An antibody Fv against a DNA polymerase beta-like N-terminal domain

A threonine near the end of a helix sat in the middle of the site, with a hydrophobic patch on one side and glutamates and arginines on the other. The target was a DNA polymerase beta-like N-terminal domain-containing protein from Dehalococcoidia, possibly just one domain of it. All structures and binding outcomes here were predicted, and none was measured.

Target sequence: MENAAVAQVFRDLADVLERKKENPFKIRSYRRAAETIEVLPVQLEQVVSEGRLRELPGVGEAIARKITEILTTGRLQKLEELRAEMSGK

Starting Fv: VH: EVQLVESGGGVVQPGGSLRLSCVASGFTVRDSHMNWVRQAPGKGLEWVAFVAAGKNLKYYAESVRGRFTISRDDSKNTVFLQMDSLRPEDTAIYYCAKAKEIPSPGSTHLLIDHWGQGTLVTVSS VL: QSALTQPASVSGSPGQSITISCTGTTSDVELGDSVSWYQQHPGKAPKAIIFDVSKRPSGISNRFSGSKFGNTASLTISGLQAEDEADYYCAAQDMLPHWLFGGGTKVTVL

Predicted complex (target, then binder):
């Protein structure tokens, strides 16, 4: 999965949380993670395979777990759940 | 019916190399998360290596990083484990293992849902 | 060493219930909701019997149940039978796709 695609998942997550008026600090942390990933000069998969994911700026434990889920599965379950909630009328 | 058949185990000297094969049937290797898990004689299970479904994303346990390489040949529906610089502590039964995604609240988990019968690797000093 | 602690052995008589514990180390490993349990008979490959703490794969007897409280997961085998004599391993994922296995528990049926 390309770095830009991973970054977009975090931007989408932040956008959904913002529409739900969720915690603004969490929203900013996801957008910061997206920026870090977007500009990363190497493939994110390489960083993960080398065990260096938490060395990235703005990537703590919670974000690192989301990154590995996205890379491994192609999806983020939390985002899928939030989208399903938003589509219910 | 899902089946996983490992082969290529044997006796090697320390510093030697060995290549394990895992031929799959009943499912497509490219579409599945594939693993190697080992069990030293009389010991517990230890996860060794992983390759993600549909991509060339690979992970290794720290104990084998830099020495082992997982790969697959989609045309042969086969997973491999190339083992280099073998050590006595690598002596184990090596299982090929298929994992599936389990969607759960807030996260996706993996479950090893099928195991091969294993192939024995002995690294004699 | 194992990041998940299990008792080395547990025994019971036919018809009884037994429980196997699985605890993450308090400083380095916290159990999440990904806990799975694997049964391994001697000379055989492991088989999944519980996933996501408490769910059973298709074909697994309802005598096997799982739970979690705090940082300890439990596997309970009710109505203990001779064929339940095996090694049992808990597993958790600290980060996909890494599996952490417990050291295993040998179940003996008296």
């Amino acid at each position: 999965m390309e770095n830009a695609a991973v970054a977009q998942v975090f931007r989408d997550l932040a956008d959904v949380l913002e529409r739900k008026k969720e915690n603004p600090f969490k929203i900013r942390s996801y957008r910061r993670a997206a920026e870090t990933i977007e500009v990363l000069p190497v493939q994110l998969e390489q960083v993960v395979s080398e065990g260096r994911l938490r060395e990235l700026p703005g990537v703590g434990e919670a974000i690192a777990r989301k990154i590995t889920e996205i890379l491994t599965t192609g999806r983020l379950q939390k985002l899928e759940e939030l989208r399903a909630e938003m589509s219910g009328k | 019916e899902v089946q996983l058949v490992e082969s290529g185990g044997g006796v090697v000297q320390p510093g030697g190399s060995l290549r394990l094969s895992c031929v799959a049937s009943g499912f497509t290797v490219r579409d599945s998360h594939m693993n190697w898990v080992r069990q030293a004689p009389g010991k517990g299970l230890e996860w060794v290596a992983f390759v993600a479904a549909g991509k060339n994303l690979k992970y290794y346990a720290e104990s084998v990083r830099g020495r082992f390489t997982i790969s697959r040949d989609d045309s042969k529906n086969t997973v491999f484990l190339q083992m280099d610089s073998l050590r006595p502590e690598d002596t184990a039964i090596y299982y090929c293992a298929k994992a599936k995604e389990i969607p759960s609240p807030g996260s996706t988990h993996l479950l090893i849902d099928h195991w091969g019968q294993g192939t024995l690797v002995t690294v004699s000093s | 060493q194992s990041a998940l602690t299990q008792p080395a052995s547990v025994s019971g008589s036919p018809g009884q219930s037994i429980t196997i514990s699985c605890t993450g180390t308090t400083s380095d490993v916290e159990l999440g909701d990904s806990v799975s349990w694997y049964q391994q008979h001697p000379g055989k490959a492991p088989k999944a019997i519980i996933f996501d703490v408490s769910k059973r794969p298709s074909g697994i007897s309802n005598r096997f149940s799982g739970s979690k409280f705090g940082n300890t997961a439990s596997l309970t085998i009710s109505g203990l039978q001779a064929e339940d004599e095996a090694d049992y391993y808990c597993a958790a994922q600290d980060m996909l796709p890494h599996w952490l296995f417990g050291g295993g528990t040998k179940v003996t049926v008296l």

Numbering runs sequentially along each chain. H: and L: mark the antibody's heavy and light chains, and unprefixed residues belong to the target.

In the starting model, H:Phe50 rested on that threonine, Thr72, while H:Leu57 and H:Tyr59 covered Leu71 and Val48. In CDR-H3, H:Glu101 formed a salt bridge with Arg75 and H:Thr108 hydrogen-bonded to Glu69. CDR-L3 lay along the helix from Ala64 to Thr72.

The first candidate combined H:Tyr59Phe with L:Ser34Asn, and predicted affinity was higher. Without its hydroxyl, the ring kept Val48 and also reached Thr68, although H:Thr108 lost its side-chain hydrogen bond to Glu69. Neither residue at L:34 made steady contact. Better nonpolar packing may have helped, but the substitutions could not be separated. This became the best design so far.

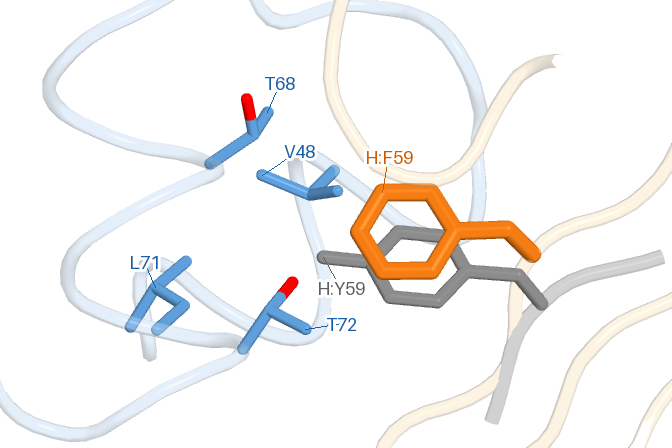
H:Tyr59Phe near Val48, Thr68, Leu71 and Thr72, with the old side chain gray, the new one orange and target residues blue. Dashes in these pictures mark polar contacts in a single prediction; the description keeps to bonds found in a majority of the models.

With H:Phe50Leu and H:Thr108Val, predicted affinity fell sharply. Leucine no longer held Thr72, apparently lacking the ring's reach. Valine leaned on Glu69 but gave up both the backbone hydrogen bond to it and the contact with Thr73. Either loss could have mattered, and the pair was dropped.

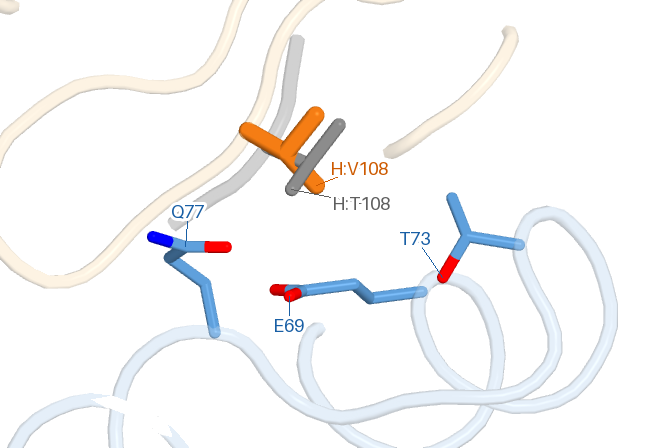
H:Thr108Val near Glu69, Thr73 and Gln77.

Pairing H:Phe59Tyr with L:Asp94Glu reduced predicted binding. The tyrosine retained Val48 but not Thr68. At L:94, the backbone hydrogen bond to Arg65 disappeared and the longer acid came close to Glu61, where like charges would be expected to repel. The best design so far stood.

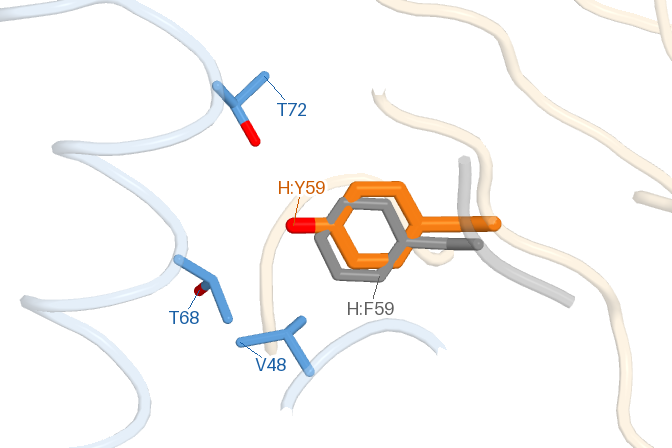
H:Phe59Tyr near Val48, Thr68 and Thr72.

L:Met95Asp with L:Leu96Asn was predicted to be strongly deleterious. The methionine had lain over Ala64, Arg65 and Thr68, and the leucine over Glu69 and Thr72, its backbone bonded to Thr68. The candidate could not be placed reliably on the target. Even a charged helix exposes methyl and methylene groups, which short polar side chains probably covered poorly.

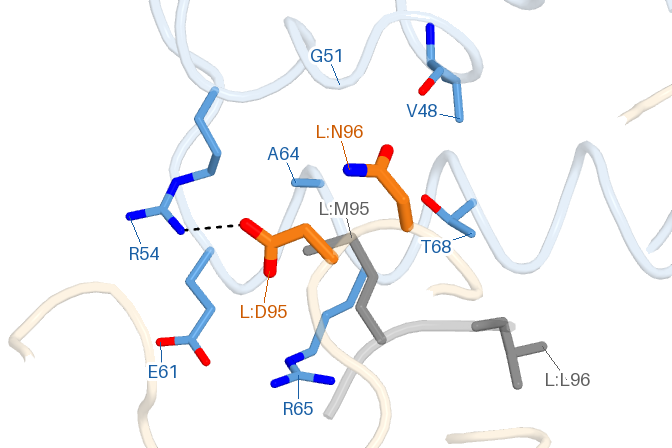
L:Met95Asp and L:Leu96Asn, with target residues including Glu61, Ala64, Arg65 and Thr68.

For H:Pro103Gln with L:Met95Glu, the modelled interaction was much weaker, and no dependable complex emerged. The proline had only grazed Gln77, though it may have shaped CDR-H3. Both acids tried at L:95 had now accompanied large losses, suggesting a need for nonpolar surface there, although neither was tested alone.

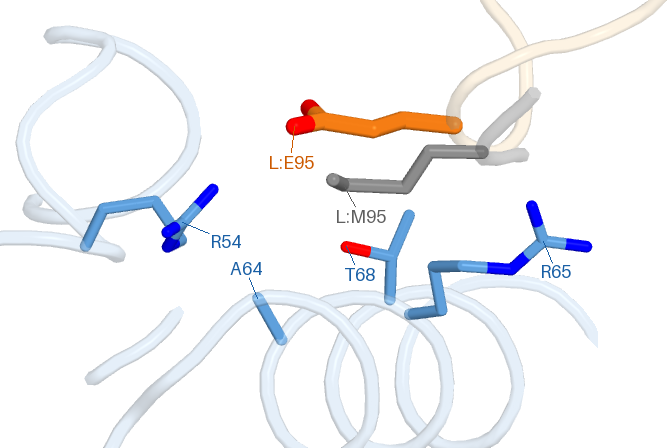
L:Met95Glu near Arg54, Ala64, Arg65 and Thr68.

Next came H:Thr108Ile with L:Asp94Pro, and predicted affinity rose. Isoleucine kept the backbone hydrogen bond to Glu69 and extended its packing from Thr73 to Glu69, Arg75 and Gln77, plausibly filling the space between their side chains. Proline preserved the backbone bond to Arg65, while L:Leu96 lost its bond to Thr68. Both substitutions were carried forward.

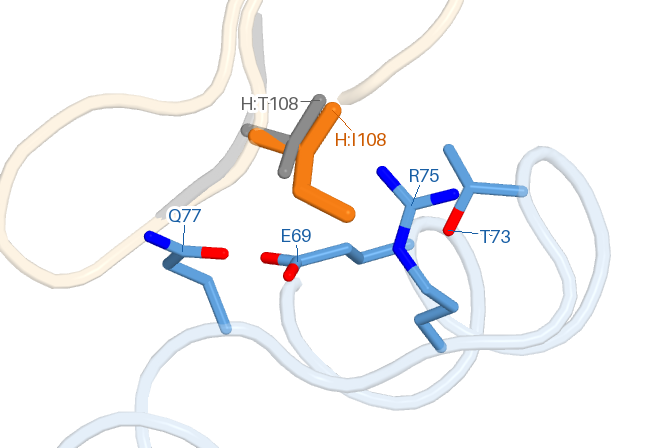
H:Thr108Ile among Glu69, Thr73, Arg75 and Gln77.

H:His33Thr with H:Ser107Asp made predicted affinity far lower, leaving the binding geometry uncertain. The histidine had touched Thr72, and the serine had brushed Glu69 and Gln77. Removing a ring from Thr72 and putting an acid near Glu69 were both plausible costs.

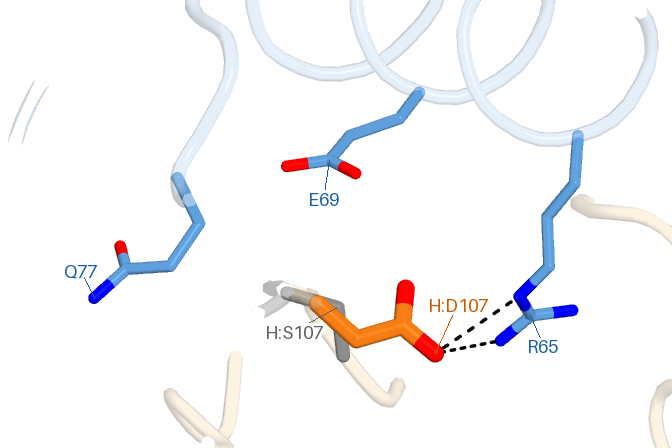
H:Ser107Asp near Arg65, Glu69 and Gln77.

Predicted binding was also greatly reduced by H:Glu101Tyr with H:Pro103Ser. Tyrosine stayed against Thr73 and hydrogen-bonded to Thr72, serine bonded to Gln77, and CDR-H2 gained some packing. However, the salt bridge to Arg75 was gone, and H:Ile108 lost Thr73, Arg75 and its backbone bond to Glu69. The new contacts seemed a poor exchange for a well-seated CDR-H3.

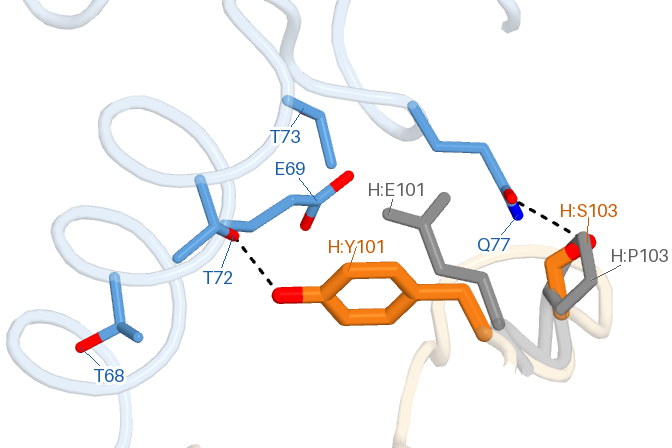
H:Glu101Tyr and H:Pro103Ser near Glu69, Thr72, Thr73 and Gln77, with the old binder superimposed on the new pose.

H:Ser107Thr and L:Leu96Gln together weakened the modelled interaction considerably. Threonine gained a hydrogen bond to Glu69, but neighbouring H:Ile108 lost its own. Glutamine abandoned the leucine's contact with Glu69 and only skimmed Thr68, from which L:Met95 also withdrew. A polar residue at L:96 may have loosened CDR-L3.

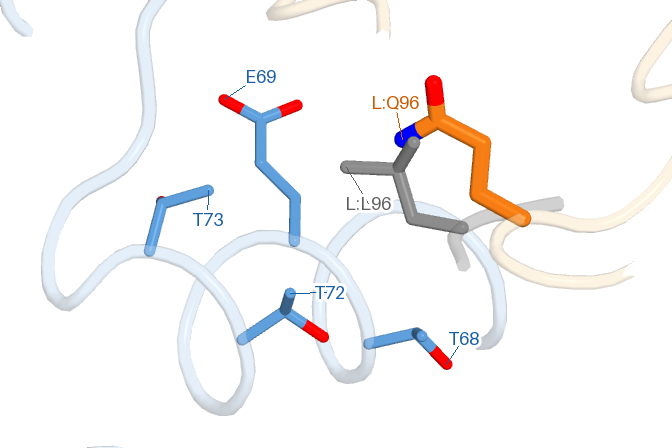
L:Leu96Gln near Thr68, Glu69, Thr72 and Thr73.

The candidate carrying H:Ser104Lys and H:Ile108Val had lower predicted affinity. Lysine lost the serine's backbone hydrogen bond to Gln77 and made only glancing contact with Gln77 and Glu81. Valine, one carbon shorter than isoleucine, kept only its packing against Glu69, so it probably underfilled the space.

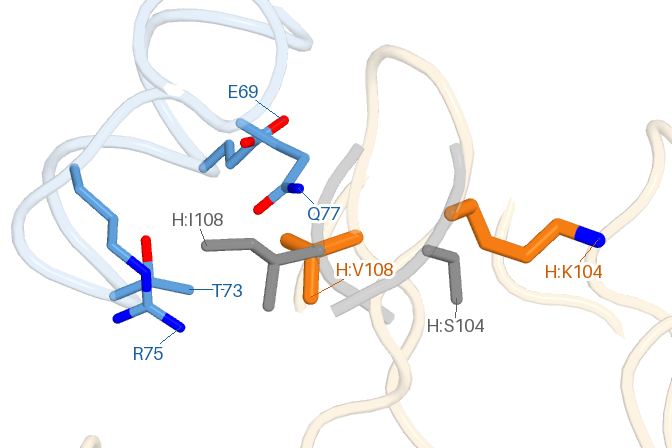
H:Ile108Val and H:Ser104Lys, with Glu69, Thr73, Arg75 and Gln77.

When H:Ala52Ile was combined with H:Lys55Trp, predicted affinity fell steeply and no convincing pose was found. Both original residues had lightly touched Thr72, and the lysine also Leu71 and Gly74. Light contact need not mean spare room, and the bulkier replacements may have crowded the helix end.

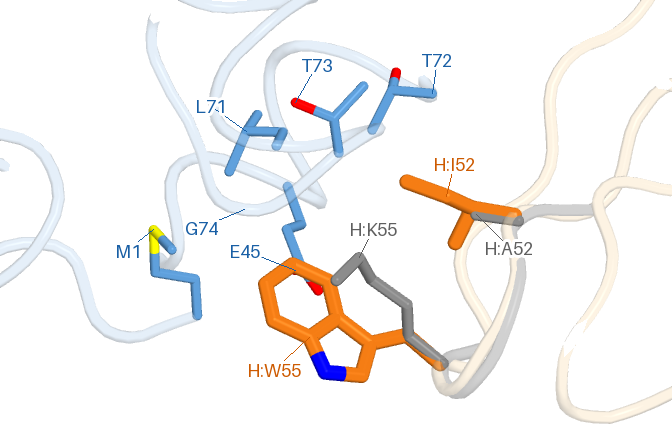
H:Lys55Trp and H:Ala52Ile near Leu71, Thr72, Thr73 and Gly74, with the variant superimposed on the earlier design's pose.

H:Lys58Ile plus H:Ile108Phe was predicted to be highly deleterious, again without a trustworthy complex. The lysine had made only slight contact with Ser49, whereas the isoleucine had been nested among Glu69, Thr73, Arg75 and Gln77. A rigid ring may not have fitted there. The best design so far remained the one with H:Ile108 and L:Pro94.

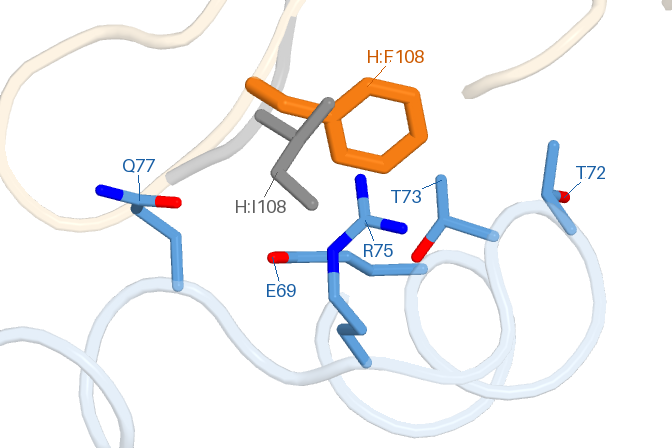
H:Ile108Phe near Glu69, Thr72, Thr73, Arg75 and Gln77.

Restoring two starting residues, through H:Phe59Tyr and H:Ile108Thr, lowered predicted affinity. Either ring at H:59 contacted Val48. Threonine added a side-chain hydrogen bond to Glu69 but no longer reached Arg75 or Gln77, suggesting that the wider packing was worth more than the bond.

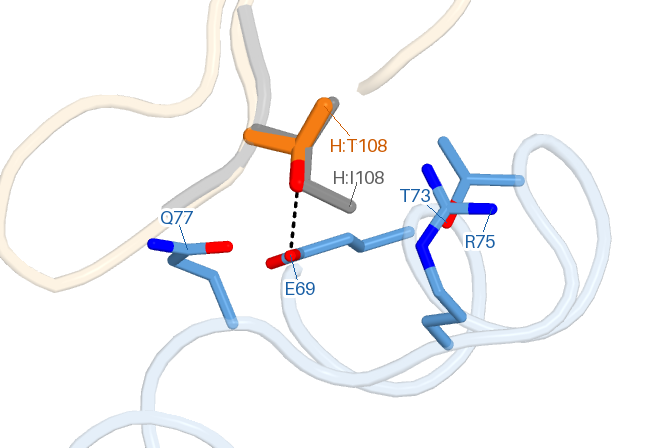
H:Ile108Thr near Glu69, Thr73, Arg75 and Gln77.

L:Gln93Phe with L:Pro94Asp improved predicted binding. The returning aspartate formed a salt bridge with Arg65 in place of the proline's backbone bond. Phenylalanine made no steady contact where glutamine had grazed Arg65, so any contribution was presumably indirect. L:Met95 left Ala64, gaining Glu69 and a backbone bond to Thr68, and H:Lys55 settled against Leu71. This became the best design so far.

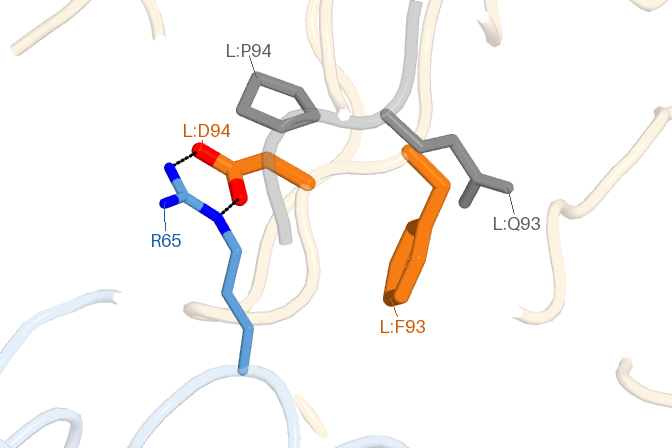
L:Pro94Asp and L:Gln93Phe, with Arg65.

With H:Phe50Tyr and H:Pro105Tyr, the modelled interaction got much weaker. The ring at H:50 still met Thr72, but H:Tyr105 made no lasting contact where proline had brushed Glu81. H:Ser104 lost its backbone bond to Gln77, and L:Met95 moved from Thr68 and Glu69 toward Glu61. The added hydroxyl or a reshaped CDR-H3 could have been responsible.

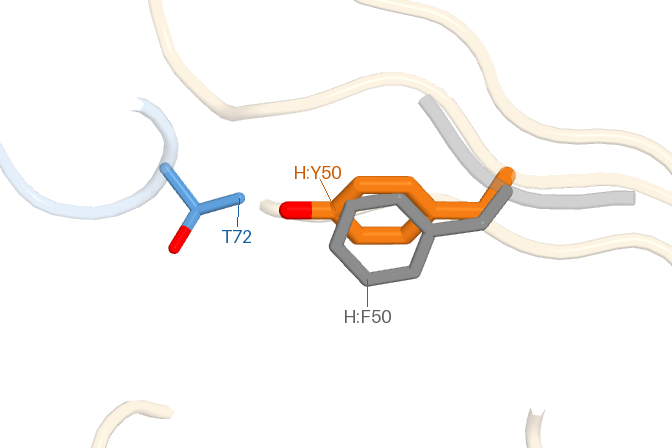
H:Phe50Tyr beside Thr72.

H:Phe59Tyr returned alongside L:Asp33Asn, and the pair was predicted to be beneficial. This time tyrosine touched Ser49 as well as Val48 and hydrogen-bonded to Thr72, although H:Lys55 lost its packing against Leu71. L:33 made no steady contact in either form, but removing its charge may have helped near an acidic surface. Since the same tyrosine had appeared in poorer candidates, its value probably depended on context. Both substitutions were kept.

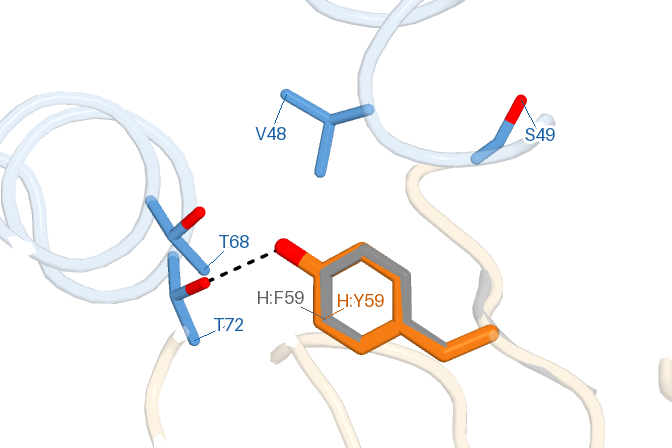
H:Phe59Tyr near Val48, Ser49, Thr68 and Thr72.

H:Tyr59Trp with L:Leu96Ile gave far lower predicted affinity. Tryptophan touched Val48, Thr68 and Thr72 but lost Ser49 and the hydrogen bond to Thr72. Isoleucine only skimmed Glu61 and Arg65, where leucine had by now been resting, and H:Ser104 lost its bond to Gln77. Shape apparently mattered as well as hydrophobicity.

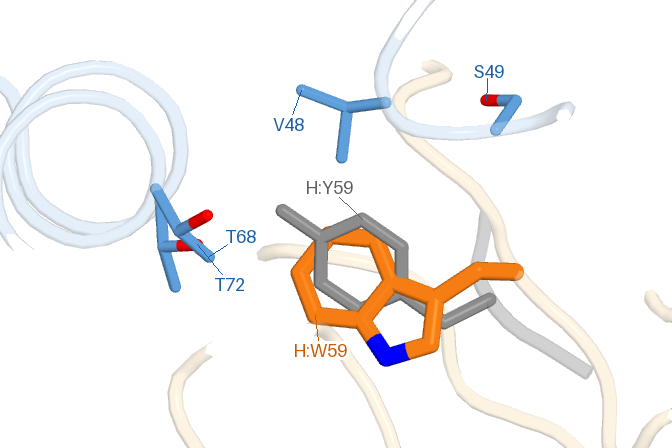
H:Tyr59Trp near Val48, Ser49, Thr68 and Thr72.

The best design overall was the one that had gained H:Tyr59 and L:Asn33 together. It differed from the start by H:Thr108Ile, L:Asp33Asn, L:Ser34Asn and L:Gln93Phe, with a confidently modelled interface and much higher predicted affinity.

Final Fv: VH: EVQLVESGGGVVQPGGSLRLSCVASGFTVRDSHMNWVRQAPGKGLEWVAFVAAGKNLKYYAESVRGRFTISRDDSKNTVFLQMDSLRPEDTAIYYCAKAKEIPSPGSIHLLIDHWGQGTLVTVSS VL: QSALTQPASVSGSPGQSITISCTGTTSDVELGNNVSWYQQHPGKAPKAIIFDVSKRPSGISNRFSGSKFGNTASLTISGLQAEDEADYYCAAFDMLPHWLFGGGTKVTVL

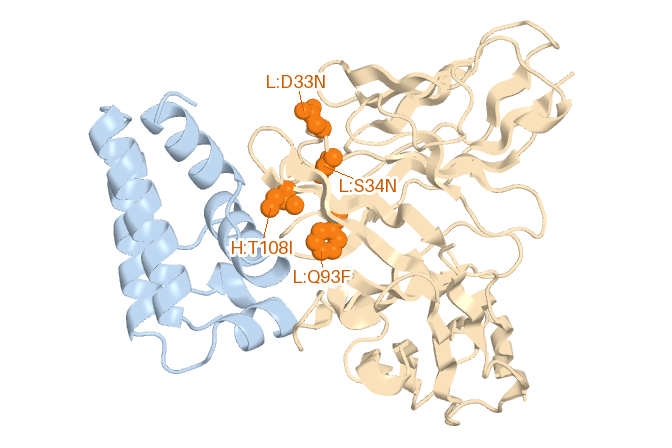
The whole final complex, with the target pale blue, the binder pale orange and side chains that differ from the start as orange spheres.

Substitutions always came in pairs, so individual preferences remained inferences. Around Thr72, the predictions favored rings at H:His33 and H:Phe50, with H:Tyr59 spanning Val48 and Thr72 and H:Leu57 covering Leu71. Among Glu69, Thr73, Arg75 and Gln77 they favored isoleucine at H:108, supported by an acid at H:101 for Arg75 and by CDR-H3 backbone bonds to Gln77 and Glu81. Along Arg65, Thr68 and Glu69 they favored nonpolar methionine and leucine at L:95 and L:96. Aspartate suited L:94, although its salt bridge was not evident in the final model.

The predictions argued against polar replacements at L:95 and L:96, added acids near Glu61 or Glu69, extra bulk at H:52 and H:55, tryptophan at H:59, valine or phenylalanine at H:108, and replacing the CDR-H3 prolines. Despite its many charges, this surface mostly favored well-fitted packing over additional hydrogen bonds in the models.